# An antibody Fv against an Actinomycetota transcriptional regulator

The binder covers a patch of this transcriptional regulator where a loop rich in glycines and aromatic residues runs into a helix bearing arginines and aliphatic side chains. All structures and outcomes here, whether gains, losses or ties, are computational estimates rather than measurements.

Target sequence: MVADDLIIGVDDGVVTRAGEPISLSRTEFRLLVELAVSEGRICSREHLLDRVWGYGYFGDSRIVDVHIRRLRTRVEADPANPRYVVTARGLGYRLAI

Starting design: VH: QVQLQQSDAELVKPGASVKISCKASGYTFTSYAMHWAKQKPEQGLEWIGYINPRYDITKYNEKFKGKATLTADKSSSTAYMQLNSLTSEDSAVYFCKRPGSDHWGQGTTLTVSS VL: DIQMTQSPASLSVSVGETVTITCRASENVDEMLAWYQQKQGKSPQLLVYAADALDDGVPSRFSGSGSGTQYSLKINSLQSEDFGSYYCQHGYSEPYTFGGGTRLEIK

Computed backbone of the complex, before any changes:
């Protein structure tokens, strides 16, 4: 799975940006994979919560937003101006392809 | 404003059953699970399980299978927990909780006394 | 099941002191770790979610940290309203489990 120079090895768990390996937590990787399999479509917070954390998740749904921020610190050159993991204002998040 | 109002405290004899209610307001009842937790005096919390009120799908902590039965009434936006074959070990405060944000019922104290 | 070992079980401390409460998970919970405060006779109230994120309105003297199996809640410059019980809880997998609690009392 590829977004420009970001390569997501779903089967081997290896993520590279411009050929350099990026270390992700298990949850960060699952979140990135869910965005990638949606093929640039917008994933709502509710969709991501259900797919990454599960229906019966006990805790606060803002965990989605926390993990989007953490994912950006790992994959973006400038997390404040994201290039790969982008916000669709009022709708959710997507992977820019 | 999300509110979870639980039924009043219960004093019951061993071997009886009890049904605790949790009436939800301020949100779409069928859009969220309803969780239940047990807290014995001066002890930690234990997760009992949840119900999906849209489809009546339940999930239980294995420790509470056979002890607790979770149901929901969509028309009254009320979740229920029935506890069977009560013993003194069931004496506790029981909470309902909605996930997604920090909303708990006020708790229902159950006292099982001979 | 993932066991949450919380320590200490109780503390007697003075206003203005700094305290640290720890929570060890028997397995990696991948920062899906919450901290709750509970006043006697009341429902638990969320302090921290996702290991280190403060709930709205929680004073900045509270901080959460940790990863993997080791997590901590730190309270700097303890205030009188901070006395009560504290619980960690993981949301990683079913069954969700809580730590045994820490009772924080005024010395």
């Amino acid at each position: 799975m590829v977004a420009d120079d970001l390569i997501i090895g779903v089967d081997d768990g290896v993520v590279t940006r411009a050929g350099e390996p990026i270390s992700l937590s298990r949850t960060e990787f699952r979140l990135l994979v869910e965005l990638a399999v949606s093929e640039g479509r917008i994933c709502s917070r509710e969709h991501l919560l259900d797919r990454v954390w599960g229906y019966g998740y006990f805790g606060d749904s803002r965990i989605v937003d926390v993990h989007i921020r953490r994912l950006r610190t790992r994959v973006e050159a400038d997390p404040a101006n994201p290039r790969y993991v982008v916000t669709a204002r009022g709708l959710g998040y997507r992977l820019a392809i | 404003q999300v509110q979870l109002q639980q039924s009043d405290a219960e004093l019951v004899k061993p071997g009886a059953s009890v049904k605790i209610s949790c009436k939800a307001s301020g949100y779409t009842f069928t859009s969220y699970a309803m969780h239940w937790a047990k807290q014995k005096p001066e002890q930690g919390l234990e997760w009992i399980g949840y119900i999906n009120p849209r489809y009546d799908i339940t999930k239980y902590n294995e420790k509470f299978k056979g002890k607790a039965t979770l149901t929901a009434d969509k028309s009254s936006s009320t979740a229920y927990m029935q506890l069977n074959s009560l013993t003194s070990e069931d004496s506790a405060v029981y909470f309902c909780k909605r996930p997604g944000s920090d909303h708990w019922g006020q708790g229902t104290t159950l006292t099982v006394s001979s | 099941d993932i066991q949450m070992t919380q320590s200490p079980a109780s503390l007697s401390v003075s206003v203005g002191e700094t305290v640290t409460i720890t929570c060890r998970a028997s397995e990696n919970v991948d920062e899906m770790l919450a901290w709750y405060q509970q006043k006697q006779g009341k429902s638990p109230q969320l302090l921290v979610y996702a290991a280190d994120a403060l709930d709205d309105g929680v004073p900045s003297r509270f901080s959460g940290s940790g990863s993997g199996t080791q997590y901590s809640l730190k309270i700097n410059s303890l205030q009188s309203e901070d006395f009560g019980s504290y619980y960690c809880q993981h949301g990683y997998s079913e069954p969700y489990t809580f730590g045994g609690g820490t009772r924080l009392e005024i010395k």

The loop spans Y55 to D60, and the helix presents R62, I63, V66 and R70, with R26, T27, L49 and W53 nearby. Target residues have no prefix, while H: and L: mark the binder's heavy and light chains, each numbered sequentially. Every step changes the reference, meaning the best design so far.

## Step 1: H:H35Y + H:Y50F + H:I51M + H:S101T

H:H35 rests against G56 and F58, and H:Y50 against Y55 and G56. H:I51 only grazes Y55, as H:S101 does G59 and D60. Compared with the reference, the binder carrying these changes shows a loss of predicted affinity.

H:Y35 hydrogen-bonds to the G56 backbone but leaves F58. H:F50 keeps the old contacts, while H:M51 and H:T101 touch little or nothing. Despite new hydrogen bonds elsewhere, H:W47 loses F58 and H:A33 loses Y55. Poorer enclosure of F58 may matter, but no single change can be blamed. The reference stays.

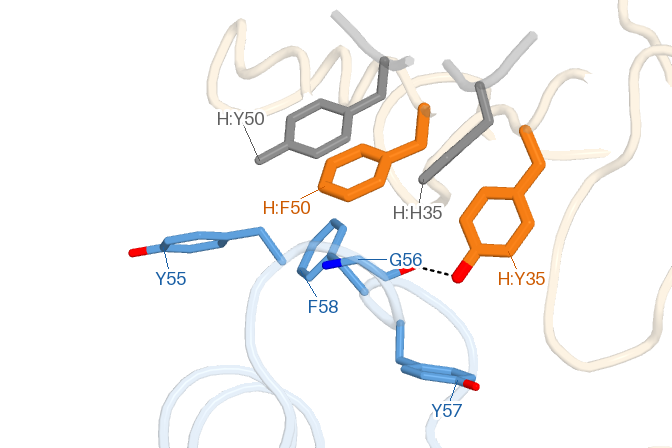
H:H35Y and H:Y50F beside Y55, G56, Y57 and F58, with old side chains gray, new ones orange and target residues blue. Only one of the repeated predictions is pictured each time, with dashes for its possible hydrogen bonds; the text counts only contacts that most of the models share.

## Step 2: H:H35N

The same CDR-H1 histidine, lying against G56 and F58, now changes alone. Following H:H35N, the complex shows impaired binding in the prediction.

Asparagine touches only F58. H:P99 loses that ring, and L:Y96 loses its hydrogen bond to G56. The smaller amide probably fills this space less well than an imidazole, and histidine is kept.

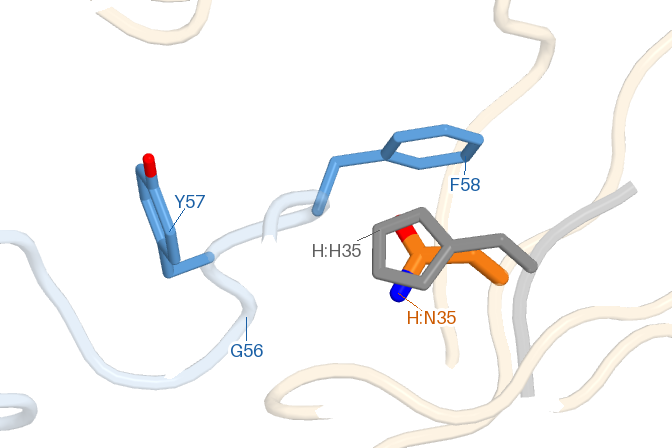
H:H35N with G56, Y57 and F58.

## Step 3: L:Y49V

This framework tyrosine lies across D60, R62, I63 and V66. Upon L:Y49V, the complex is predicted to form less readily.

Valine reaches only I63, although L:A53 picks up V66. A short, branched side chain seems unable to span this surface, so tyrosine stays.

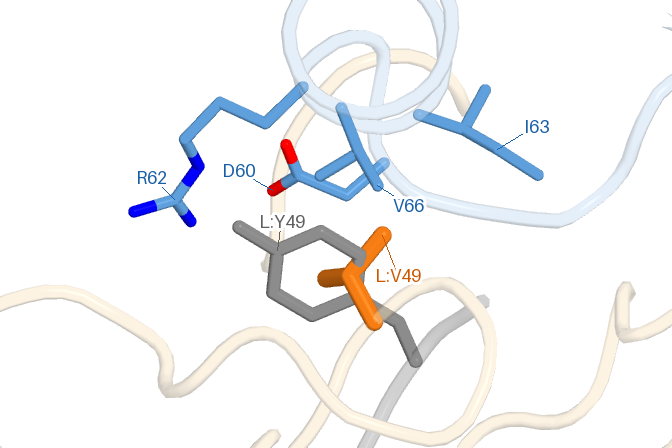
L:Y49V with D60, R62, I63 and V66.

## Step 4: L:Y49F

This change removes just the hydroxyl from the ring covering D60, R62, I63 and V66. Relative to the reference, the binder shows essentially no change in computed affinity.

Phenylalanine covers the same residues, suggesting that the hydroxyl contributes little. A tie leaves the reference in place.

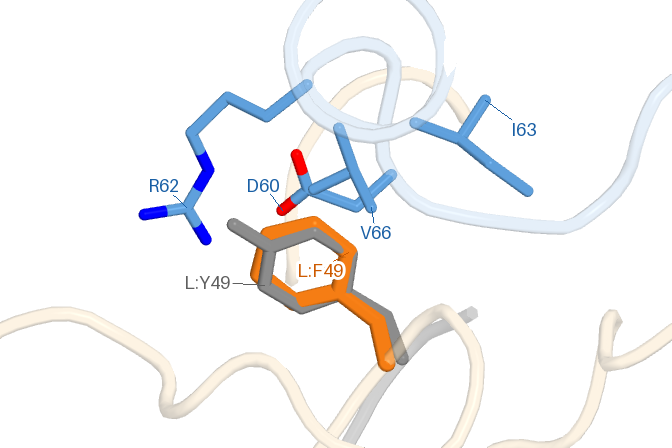
L:Y49F with D60, R62, I63 and V66.

## Step 5: H:A33G

In CDR-H1, H:A33 touches Y55 and hydrogen-bonds to it through its backbone. Following H:A33G, modelled binding is about unchanged.

Glycine makes no lasting contact. H:P99 shifts from F58 to G56, and L:Y96 loses its bond to G56, but new hydrogen bonds from H:K59 to Y55 and H:G100 to Y57 may compensate. Alanine is retained.

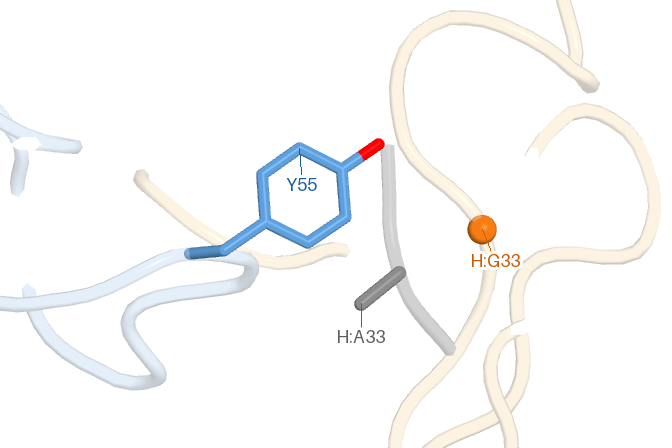
H:A33G with Y55.

## Step 6: L:Y49T

A small polar residue replaces the tyrosine spanning D60, R62, I63 and V66. Upon this change, the complex is expected to form less readily.

Threonine touches only R62, which also gains a hydrogen bond from the L:L54 backbone. As with valine, lost coverage is the likely cost, and the change is dropped.

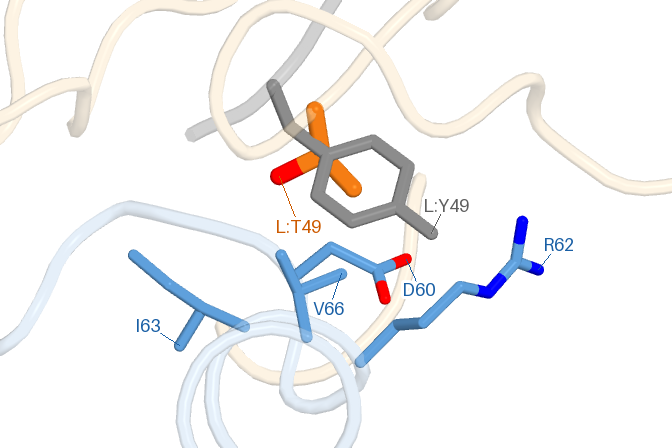
L:Y49T with D60, R62, I63 and V66.

## Step 7: H:P99A

This CDR-H3 proline sits against F58. Compared with the reference, the binder carrying H:P99A shows a gain in predicted affinity.

Alanine touches G56 instead, and H:G100 gains a main-chain hydrogen bond with Y57, while H:Y50 and L:Y96 lose their G56 contacts. Removing the proline ring may let the two loops pair more comfortably. Similar shifts accompany the tie in step 5, however, so contacts alone do not explain the gain. This design becomes the reference.

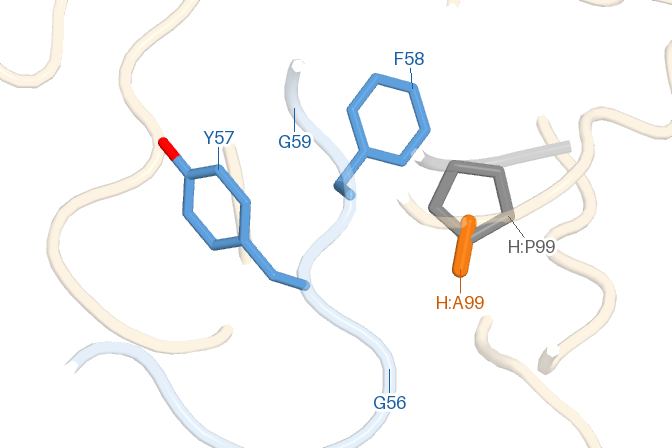
H:P99A with G56, Y57, F58 and G59.

## Step 8: L:Y49R

In the new reference, L:Y49 contacts D60, R62 and I63. Following L:Y49R, the complex shows roughly unchanged predicted binding.

Arginine lies along D60, R62 and V66 and forms a salt bridge with D60. Elsewhere, H:G100 loses a hydrogen bond to S61 and L:M32 leaves T27. Length and favorable charge can apparently substitute for a ring, but the reference stands.

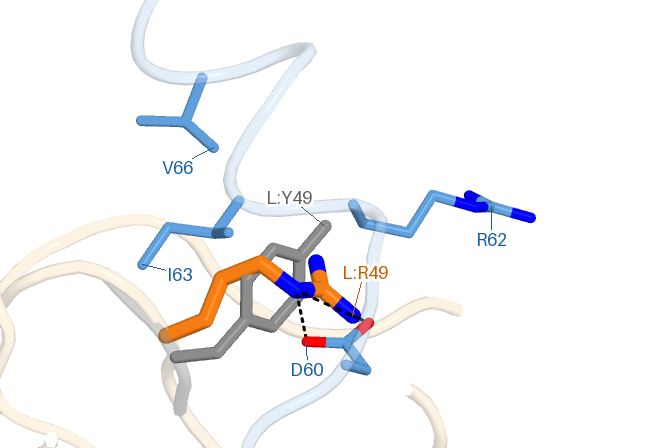
L:Y49R with D60, R62, I63 and V66.

## Step 9: L:Y49T

Threonine now replaces the tyrosine over D60, R62 and I63 in the H:P99A background. Upon this change, the modelled complex forms less readily.

Threonine merely brushes D60 and I63. New backbone hydrogen bonds from H:S101 to G59 and L:L54 to R62 do not appear to repay the lost packing. Tyrosine remains.

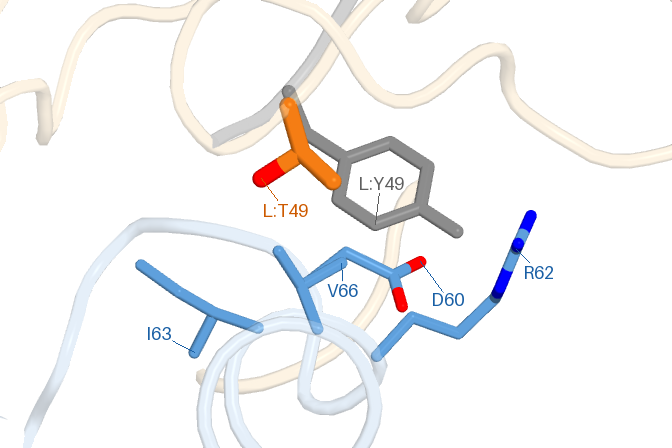
L:Y49T in the H:P99A background, with D60, R62, I63 and V66.

## Step 10: H:N52Y + L:Y49K + L:D55T + L:Y92W

H:N52 touches and hydrogen-bonds to Y55, and L:Y49 covers D60, R62 and I63. L:D55 forms a salt bridge with R62 while sitting near the like-charged D60, and L:Y92 hydrogen-bonds to R26. Against the reference, this binder shows a large loss of predicted affinity.

H:Y52 and L:W92 still touch their partners but lose the hydrogen bonds, and L:T55 gives up the R62 salt bridge. L:K49 keeps broad coverage and pairs with D60, much as arginine does. The lost polar interactions are plausible causes, though their shares cannot be separated. None of these changes is kept.

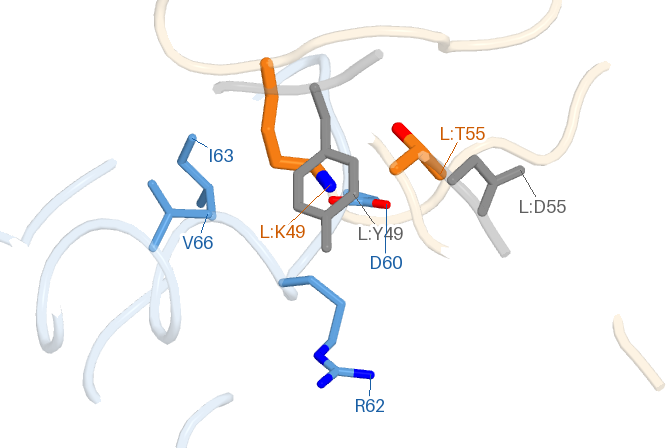
L:Y49K and L:D55T with D60, R62, I63 and V66.

## Step 11: L:M32L

This CDR-L1 methionine touches T27, W53 and I63. Following L:M32L, the complex shows improved binding in the model.

Leucine gives up T27 and keeps the hydrophobic W53 and I63. No contact is added, so the benefit may come from a snugger, less flexible side chain. L:M32L joins H:P99A in the reference.

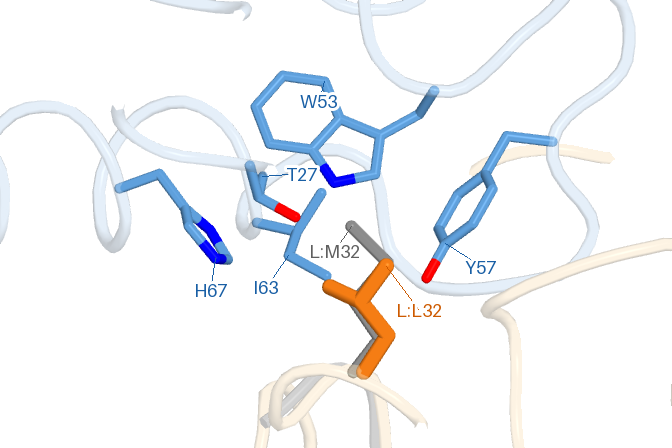
L:M32L with T27, W53, Y57, I63 and H67.

## Step 12: H:A33V

H:A33 currently rests against Y55. Upon H:A33V, the complex is predicted to form about as readily.

Valine touches G56 as well as Y55. Together with the glycine result, this suggests a position tolerant of small side chains. The reference is unchanged.

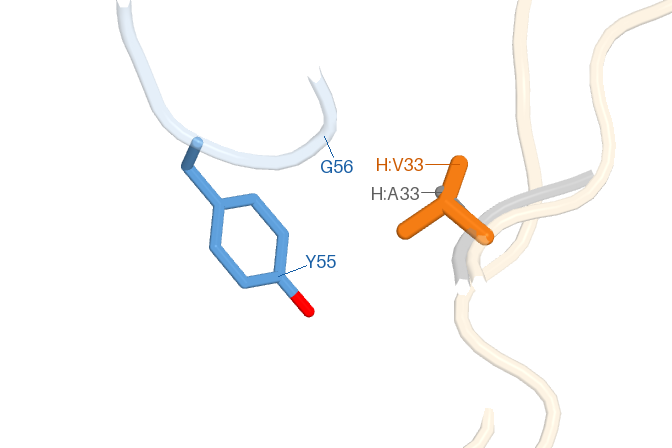
H:A33V with Y55 and G56.

## Step 13: L:D52N

In CDR-L2, L:D52 forms a salt bridge with R70. Compared with the reference, the binder carrying L:D52N shows no appreciable change in computed affinity.

Asparagine hydrogen-bonds to R70 instead. A neutral partner may suffice because L:E31 also pairs with that arginine. Aspartate stays.

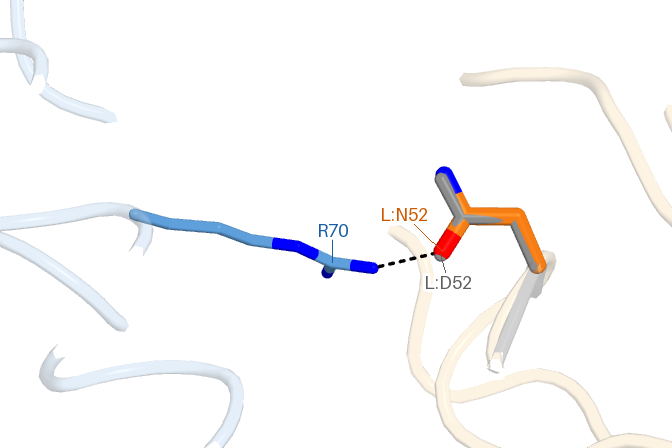
L:D52N with R70.

## Step 14: H:H35W

In this reference, H:H35 hydrogen-bonds to the G56 backbone and touches F58. Following H:H35W, predicted binding is impaired.

Tryptophan keeps both interactions and adds packing against G56, so the contacts do not explain the loss. Since smaller asparagine also fares worse, the space may be sized for histidine, which is retained.

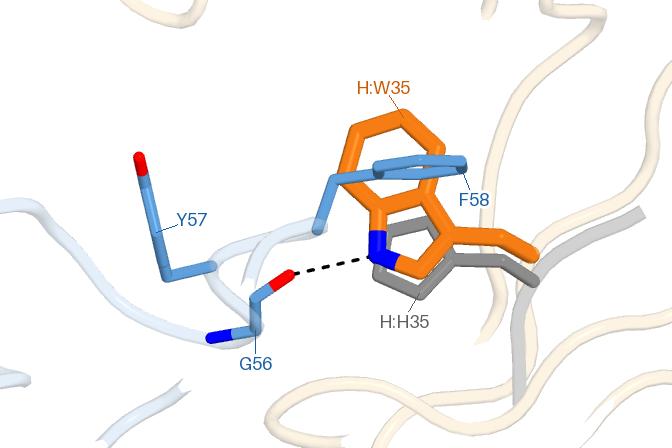
H:H35W with G56, Y57 and F58.

## Step 15: H:G100N + H:D102N + L:G91L + L:E94L

H:G100 makes main-chain hydrogen bonds with Y57, G59 and S61. H:D102 grazes D60, L:G91 grazes Y57, and L:E94 has no stable target contact. Upon these changes, the complex is predicted to form more readily.

H:N100 preserves the backbone pairing, touches L49 and adds a hydrogen bond to the Y57 backbone. H:N102 replaces a like charge near D60 with a hydrogen bond to it. L:L91 nestles against Y57 and F58, while L:L94 remains out of contact. L:L46, L:A50 and L:F98 lose their packing against D60, I63 and F58, respectively. Better filling and reduced repulsion are plausible explanations, but credit belongs to the set, which is carried forward.

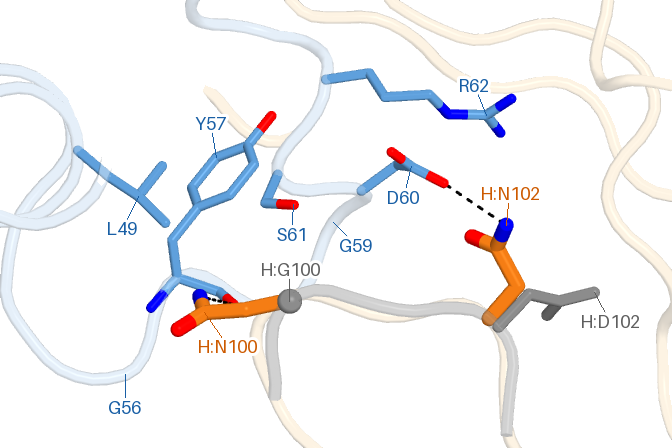
H:G100N and H:D102N with L49, G56, Y57, G59, D60, S61 and R62.

## The resulting design

The best design combines H:P99A + H:G100N + H:D102N + L:M32L + L:G91L + L:E94L. It is predicted to bind far better than the start, with a confidently modelled interface.

Final design: VH: QVQLQQSDAELVKPGASVKISCKASGYTFTSYAMHWAKQKPEQGLEWIGYINPRYDITKYNEKFKGKATLTADKSSSTAYMQLNSLTSEDSAVYFCKRANSNHWGQGTTLTVSS VL: DIQMTQSPASLSVSVGETVTITCRASENVDELLAWYQQKQGKSPQLLVYAADALDDGVPSRFSGSGSGTQYSLKINSLQSEDFGSYYCQHLYSLPYTFGGGTRLEIK

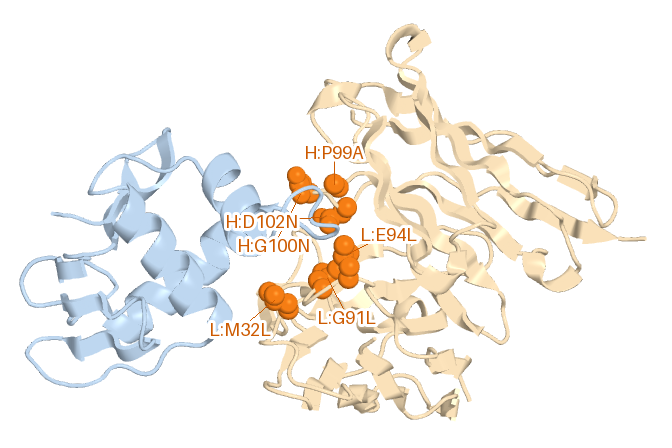
The whole final complex, with the target pale blue, the binder pale orange and side chains that differ from the start as orange spheres.

## What this target wants from a binder

The predictions favor close enclosure of F58, supplied by H:H35, H:W47, H:K97, H:W104, L:Q89, L:L91 and L:Y96, together with backbone pairing between CDR-H3 and the target loop. They prefer histidine at H:35, alanine over proline at H:99, and leucine over methionine at L:32, facing W53 and I63. Asparagines at H:100 and H:102 and leucine at L:91 are supported only as part of a group.

Along the helix, the predictions favor a side chain with reach at L:49, where tyrosine, phenylalanine and arginine perform alike. Acidic residues meet R62 and R70, although L:52 accepts asparagine. H:33 tolerates glycine, alanine or valine.

They argue against short side chains at L:49, against asparagine or tryptophan at H:35, and, less certainly, against giving up together the polar contacts that H:N52, L:D55 and L:Y92 make with Y55, R62 and R26.